The binder covers a strand and the adjoining loops on its target, the gamma-butyrobetaine hydroxylase-like N-terminal domain-containing protein from Acidithiobacillales. This surface mixes hydrophobic and charged side chains with exposed backbone.

Target sequence: MSDPRTQPLEIRPLMISRVMEVDWADGHTSRLTFEHLRVECPCAECKGHTPDQAQIVTGKEHVSVVEVVPVGHYAVQLHFSDGHNTGIFTWEYLRRLDAE

Starting antibody Fv: VH: QVQLVQSGAEVKKPGSSVKVSCKASGGTLLDYAVSWVRQAPGQGLEYLGWIDLYNGKTKYNEKFKGRVTITADKSTSTAYMELSSLRSEDTAVYYCARAPLIIDGGLAIDYWGQGTMVTVSS VL: DVVMTQSPLSLPVTLGQPASISCRSSQSLLKSFGYSDLYWFQQRPGQSPRRLIYKAANRASGVPDRFSGSGSGTDFTLKISRVEAEDVGVYYCMQSIQEPYTFGQGTKLEIK

The two are predicted to dock like this:
Amino acid sequence: MSDPRTQPLEIRPLMISRVMEVDWADGHTSRLTFEHLRVECPCAECKGHTPDQAQIVTGKEHVSVVEVVPVGHYAVQLHFSDGHNTGIFTWEYLRRLDAE
Amino acid sequence: QVQLVQSGAEVKKPGSSVKVSCKASGGTLLDYAVSWVRQAPGQGLEYLGWIDLYNGKTKYNEKFKGRVTITADKSTSTAYMELSSLRSEDTAVYYCARAPLIIDGGLAIDYWGQGTMVTVSS
Amino acid sequence: DVVMTQSPLSLPVTLGQPASISCRSSQSLLKSFGYSDLYWFQQRPGQSPRRLIYKAANRASGVPDRFSGSGSGTDFTLKISRVEAEDVGVYYCMQSIQEPYTFGQGTKLEIK
């Protein structure tokens, strides 16, 4: 069945702190800054279709997450204050970003 | 370690208004909704409404529509609840309660204030 | 309005014995991600409520592991595996799936 390490219980975008908190079913809480989420956006525009197409995203220290849209039961699409909204963040990817 | 600190007890006459404040000790409420819940003596808990301290959006229990006003002062990170046209049945302890704003909605209360006793008597 | 019904309303328990409190909602509390929007709070005598359980089954930080929550949809249970003197108080379930958010009537736990 699903891995509790990547099964979200609650997702909390904190606007003043500029972090997204995620409680996972294994009891861990991830705190991912909005900047980190923006810099590591997994979309084709930012990462390309292959690793050699990836670009380094900088200058996003003040970017906020302005909307979080569930995608099926496996991911969220994040809308950022700089207008970027093309990234689909799977639960597995969000958990992996916490480790980085 | 987050503690919500409310203003002190009040004794009011019928027909008057009361305004209760709520502020976090050791943090900020600006990332959170603050809800208000009351408890009449010997009774259960009753939800009044909430405010998002970041954007000022409010929701009210329709039972109290027109009598309850929930506001915030963003500069001091303080929430307020005002109840007007007080009646004796409004005698209760009024609690503020913090809830993070979560993506699937709802009120995920995590911490409660100490309560403010409001007594309405002639 | 979603009606939350607790039973029993009064629960005398011998120290060291288990206790169980039921909460039923008039409609399903299932939400996004497959979890139920059901919370348990404890109110000790003379104190404000504190959160015990969120999303039906998840203990809040600092809550002893003798407390556990279970259930899904409309039927929920709070269990205390071994009741201690400090567990005296009133226990409330709350739904937060639909405005106005509502609480159960409370279950008064006391030592007999």

Binder residues are marked heavy or light and numbered sequentially along each chain, rather than by an antibody scheme. The structures and binding effects described here may be plausible, but all are computed rather than measured. Each mutant is built on and compared with the current lead, initially the starting design.

Problem: Are heavy I102V and I103N predicted to make this binder stickier to the target?

Solution: No, far less sticky. Heavy Ile102 rests against target Glu10 and Arg12, while heavy Ile103 contacts target Ile11, Pro13 and Val68 and pairs its backbone with Ile11. The mutant cannot be placed reliably. Polar asparagine probably suits that hydrophobic patch poorly, though the shorter valine may contribute.

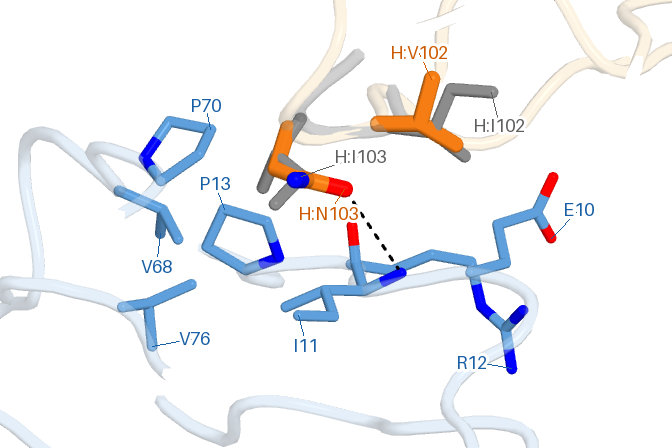
Heavy I102V and I103N near target Glu10, Ile11, Arg12 and Pro13, with old side chains gray, new ones orange and target residues blue. Each close-up shows one of several predicted models, with close polar atoms joined by dashes; a bond that most other predictions lack is treated as absent in the text.

Problem: Hypothetically, would light Y35M make binding worse or better?

Solution: Neither; predicted binding is about the same, and the current lead stays. Methionine lies against target Leu9 as tyrosine does, suggesting that this contact needs no aromatic ring.

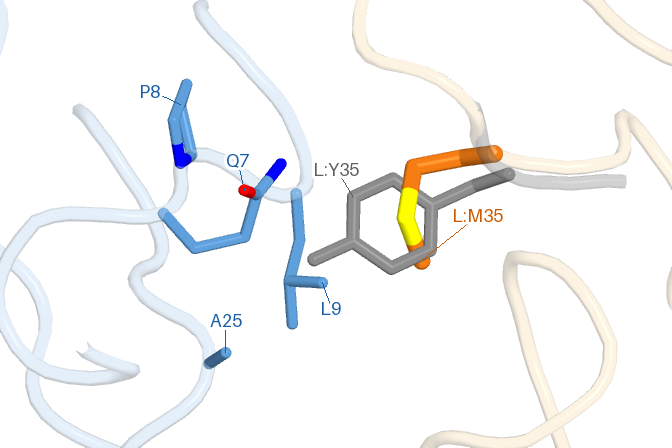
Light Y35M beside target Gln7, Pro8 and Leu9.

Problem: My colleague expects the light F33Y and Y54V mutant to bind more poorly. Is that so?

Solution: Yes, far more poorly in the prediction. Light Phe33 nestles against target Ile11 and Trp91, and light Tyr54, in the framework, hydrogen-bonds to target Asp23. The substitutions add a hydroxyl at the hydrophobic contact and remove one from the polar contact. Either could explain why no dependable pose emerges.

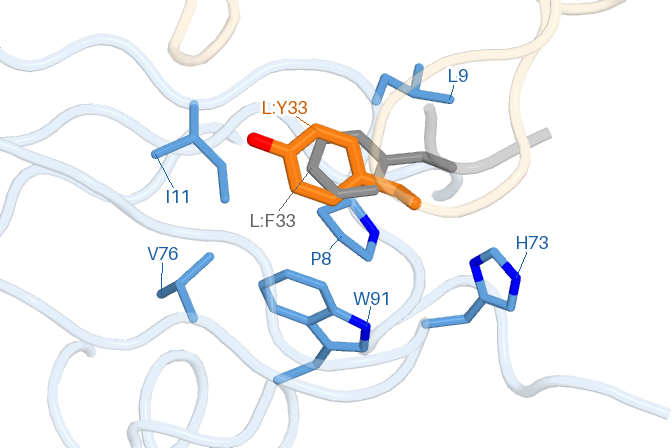
Light F33Y near target Pro8, Ile11 and Trp91.

Problem: Do heavy I103L and light F33L make the modelled binder stickier?

Solution: No, much less sticky. Both original residues press on target Ile11, and the mutant's placement is uncertain. Since leucine is also hydrophobic, shape probably matters at one or both positions.

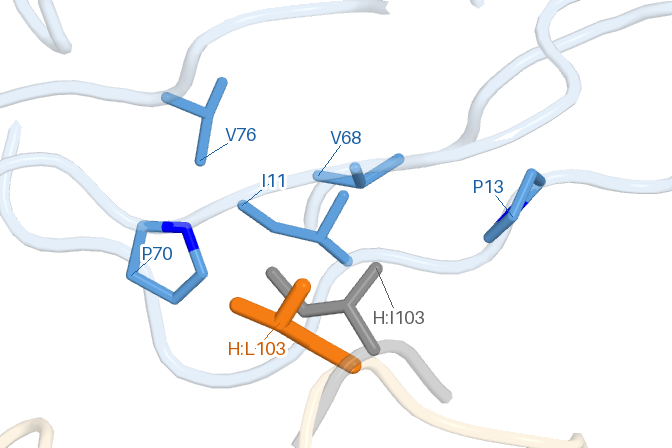
Heavy I103L among target Ile11, Pro13, Val68 and Pro70.

Problem: Would light K55Y be expected to weaken binding or strengthen it?

Solution: Weaken it greatly. Light Lys55, in CDR-L2, only grazes target Leu9 and Glu10, yet tyrosine leaves no convincing bound arrangement. Such slight contacts do not explain this; lost positive charge near the glutamate or added bulk might.

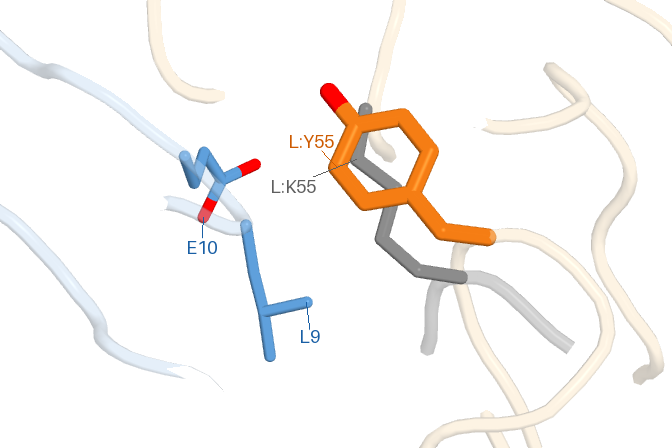
Light K55Y beside target Leu9 and Glu10.

Problem: Is it true, as my colleague thinks, that the heavy A108S mutant binds more poorly than the current lead?

Solution: No, it is predicted to bind more strongly and becomes the current lead. Heavy Ala108, in CDR-H3, scarcely reaches target Glu10. Serine adds a hydroxyl that hydrogen-bonds to this glutamate with little extra bulk, the likely source of the gain.

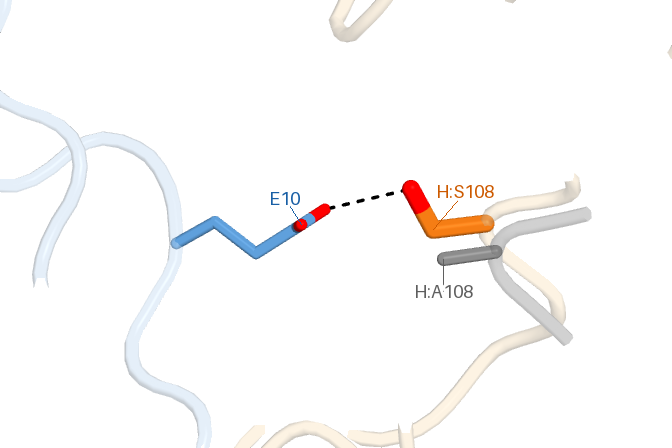
Heavy A108S beside target Glu10.

Problem: Does heavy D31W make the binder stickier?

Solution: No, it is computed to be far less sticky. Heavy Asp31, in CDR-H1, touches target Leu14 and Ile16 and hydrogen-bonds to the backbone of Met15, Ile16 and Ser17, as well as the Ser17 side chain. Bulky tryptophan cannot accept hydrogen bonds as a carboxylate does, which may be why the mutant has no reliable pose.

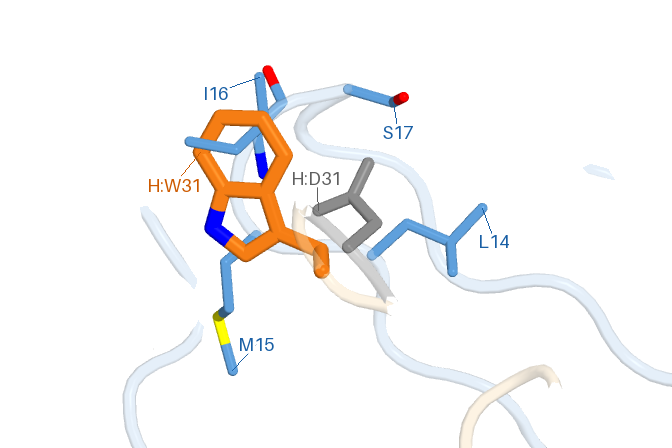
Heavy D31W, laid onto the earlier design's pose, near target Leu14 through Ser17.

Problem: Suppose we make heavy L101V and I102L. Would binding be worse or better?

Solution: Better, by prediction, and both substitutions carry forward. Heavy Val101 skims target Ile11, Arg12 and Pro13 as leucine does, and heavy Leu102 keeps isoleucine's contacts with target Glu10 and Arg12. Light Lys55 now settles against that glutamate too. CDR-H3 may fit more comfortably, but neither substitution can be credited alone.

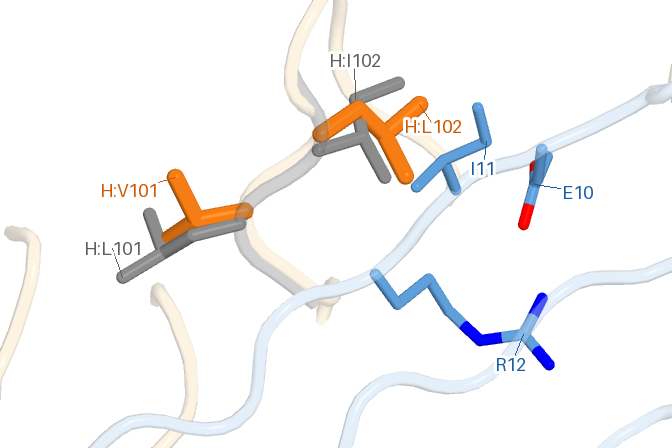
Heavy L101V and I102L along target Glu10, Ile11 and Arg12.

Problem: My colleague suspects that heavy D31V with I103N weakens binding. What is your opinion?

Solution: The prediction agrees, by a wide margin, and yields no trustworthy pose. Valine cannot reproduce heavy Asp31's hydrogen bonds to the target loop, while asparagine puts an amide where heavy Ile103 meets hydrophobic side chains. Both may cost binding.

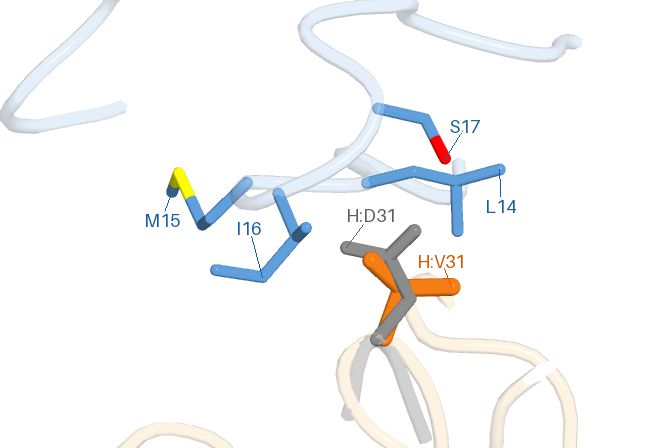
Heavy D31V, overlaid on the earlier design's pose, beside target Leu14 through Ser17.

Problem: Is heavy V101Y expected to make the binder stickier?

Solution: No, less sticky. Tyrosine keeps valine's faint contact with target Ile11 and Arg12, but not Pro13. Light Tyr35 gains packing and a backbone hydrogen bond at target Pro8, while heavy Tyr54 loses its packing against target Met15, as does heavy Leu102 against target Arg12. The large ring seems to shift the interface indirectly.

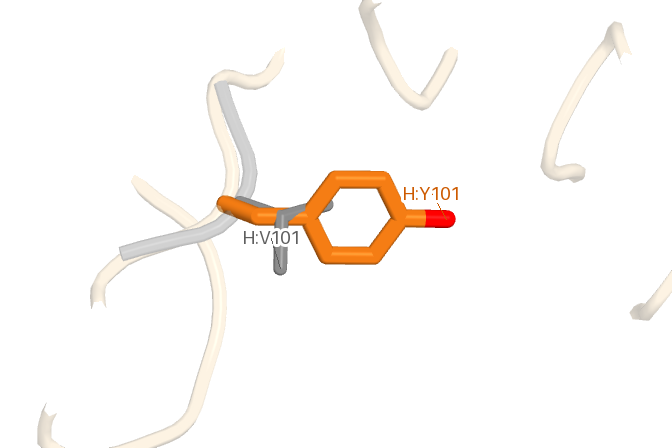
Heavy V101Y, with no target residue close enough to be drawn.

Problem: Hypothetically, would heavy D31G and P100T improve binding or worsen it?

Solution: Predicted binding worsens. Glycine gives up aspartate's hydrogen bonds and merely brushes target Ile16, while threonine keeps proline's contact with target Arg12. Light Tyr39 gains a hydrogen bond to target Glu10. The lost loop bonds are the likelier cause, although the substitutions are not tested separately.

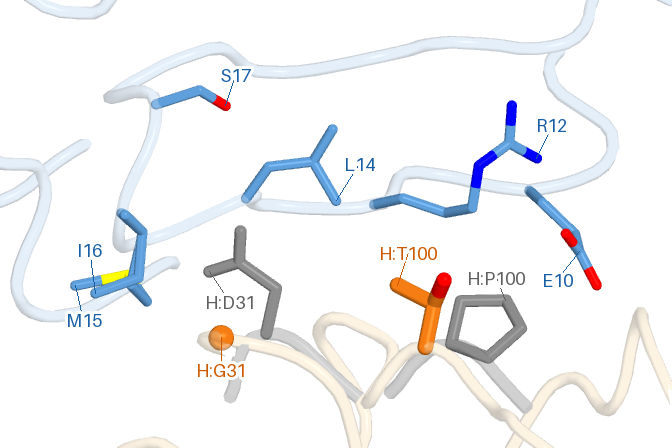
Heavy D31G and P100T near target Arg12 and Leu14 through Ser17.

Problem: Does the heavy P100G mutant bind more poorly, as my colleague believes?

Solution: No, its computed binding is stronger, making it the current lead. Proline leans on target Arg12, whereas glycine hardly meets it, so the contacts do not explain the gain. Perhaps a smaller, more flexible residue lets CDR-H3 relax.

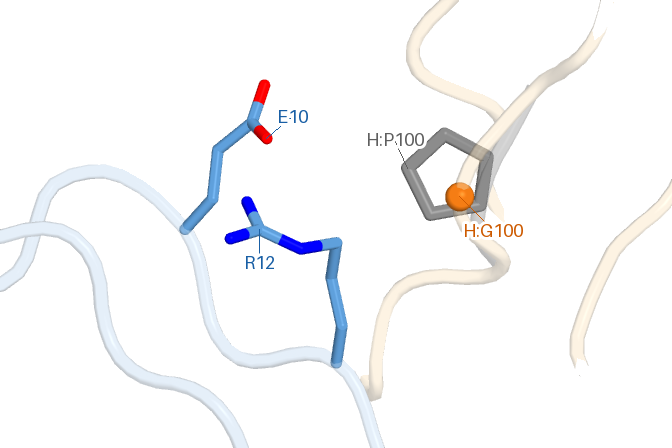
Heavy P100G near target Glu10 and Arg12.

Problem: Do light S32L and Y35L make the binder stickier?

Solution: Yes, stickier as modelled, and both join the current lead. In CDR-L1, light Ser32 has no consistent target contact, while leucine just reaches target Pro70. Light Leu35 takes over tyrosine's contact with target Leu9. Heavy Ile103 gains packing against target Pro70, and light Tyr54 loses packing against target Asp23 but retains its hydrogen bond. Together the substitutions may cover the hydrophobic surface better.

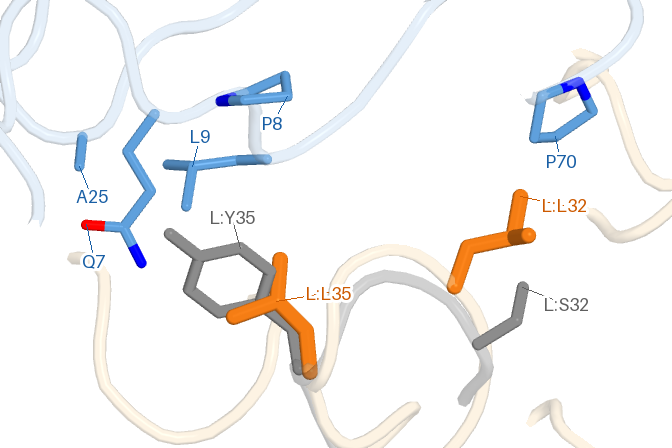
Light S32L and Y35L near target Pro8, Leu9 and Pro70.

Problem: Would heavy Y32F and G100M make predicted binding worse or better?

Solution: Worse. Phenylalanine preserves tyrosine's contact with target Leu14, and methionine lies against target Arg12, which glycine scarcely touches. However, heavy Leu102 loses its packing on that arginine, and heavy Ile103 loses its backbone bond to target Ile11 and its packing on Pro13. Methionine may displace CDR-H3, though a cost from phenylalanine cannot be excluded.

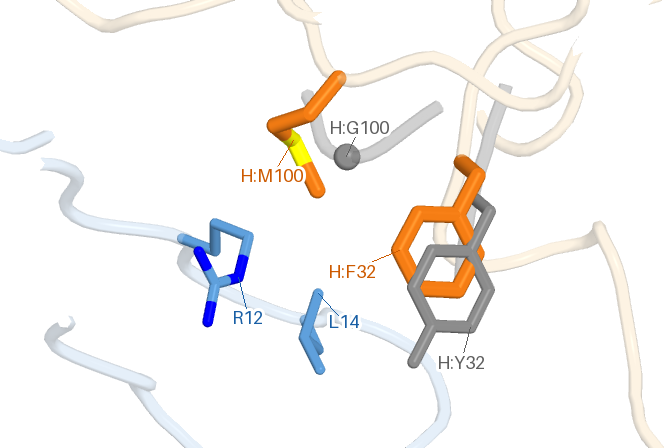
Heavy Y32F and G100M beside target Arg12 and Leu14.

Problem: My colleague thinks the heavy L102F mutant binds more poorly than the current lead. Do you agree?

Solution: Yes, the predicted loss is large. Leucine spans target Glu10 and Arg12, but phenylalanine retains only Glu10. Heavy Ile103 comes off target Pro13, and the hydrogen bonds from light Tyr39 to target Glu10 and light Tyr54 to target Asp23 disappear. The ring is probably too bulky, unsettling both chains.

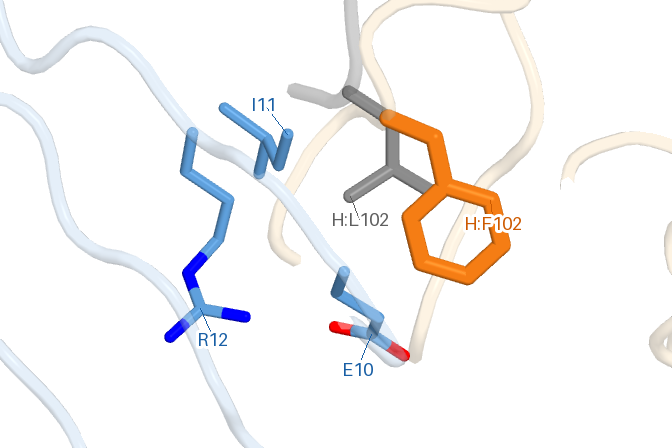
Heavy L102F against target Glu10, Ile11 and Arg12.

Problem: Are heavy D31H and I103L computed to make the binder stickier?

Solution: No, far less sticky, with no credible placement on the target. Histidine is unlikely to match aspartate's hydrogen bonds to the target loop, and leucine branches differently from the isoleucine that fits target Ile11, Pro13, Val68 and Pro70. Their separate effects are unknown.

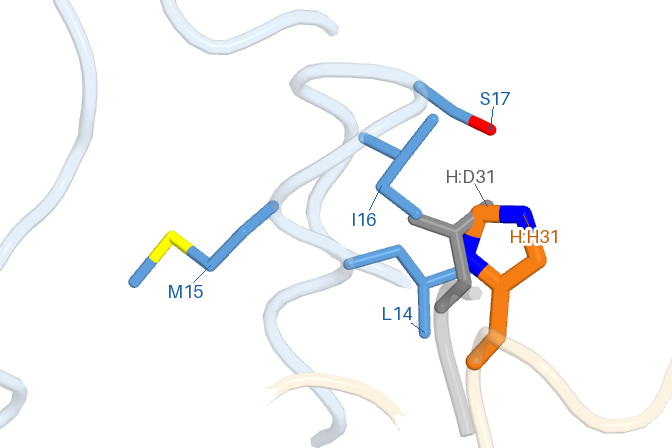
Heavy D31H near target Leu14 through Ser17.

The best design overall carries heavy P100G, L101V, I102L and A108S with light S32L and Y35L. It is predicted to bind far better than the start, and its interface is modelled with confidence.

Final sequence: VH: QVQLVQSGAEVKKPGSSVKVSCKASGGTLLDYAVSWVRQAPGQGLEYLGWIDLYNGKTKYNEKFKGRVTITADKSTSTAYMELSSLRSEDTAVYYCARAGVLIDGGLSIDYWGQGTMVTVSS VL: DVVMTQSPLSLPVTLGQPASISCRSSQSLLKLFGLSDLYWFQQRPGQSPRRLIYKAANRASGVPDRFSGSGSGTDFTLKISRVEAEDVGVYYCMQSIQEPYTFGQGTKLEIK

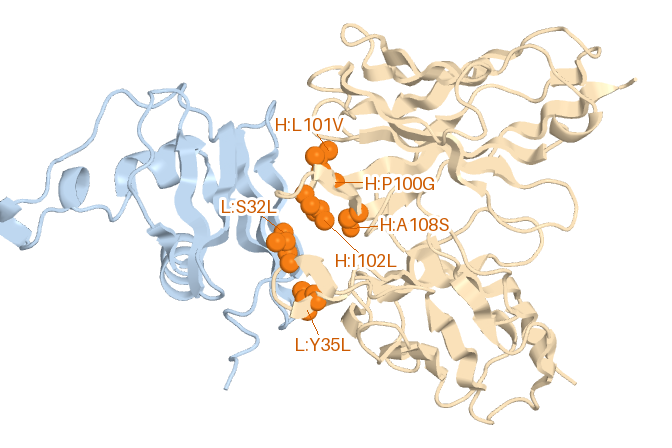
The whole final complex, with the target pale blue, the binder pale orange and side chains that differ from the start as orange spheres.

The predictions favor aspartate at heavy 31 to hydrogen-bond with the target loop from Met15 to Ser17, and isoleucine at heavy 103 to pair with target Ile11 and fill the hydrophobic patch beside it. They also favor keeping light Phe33 against target Trp91 and light Tyr54 bonded to target Asp23, although these residues and heavy Ile103 are changed only in double mutants.

Around target Glu10, the favored arrangement is a small hydroxyl at heavy 108 and leucine at heavy 102, supported by light Tyr39 and Lys55. Glycine suits heavy 100, a compact aliphatic residue suits heavy 101, and leucines at light 32 and 35 do well together. The predictions argue against aromatic rings at heavy 31, 101 or 102 or light 55, and against adding a contact at the expense of existing hydrogen bonds to the target's backbone.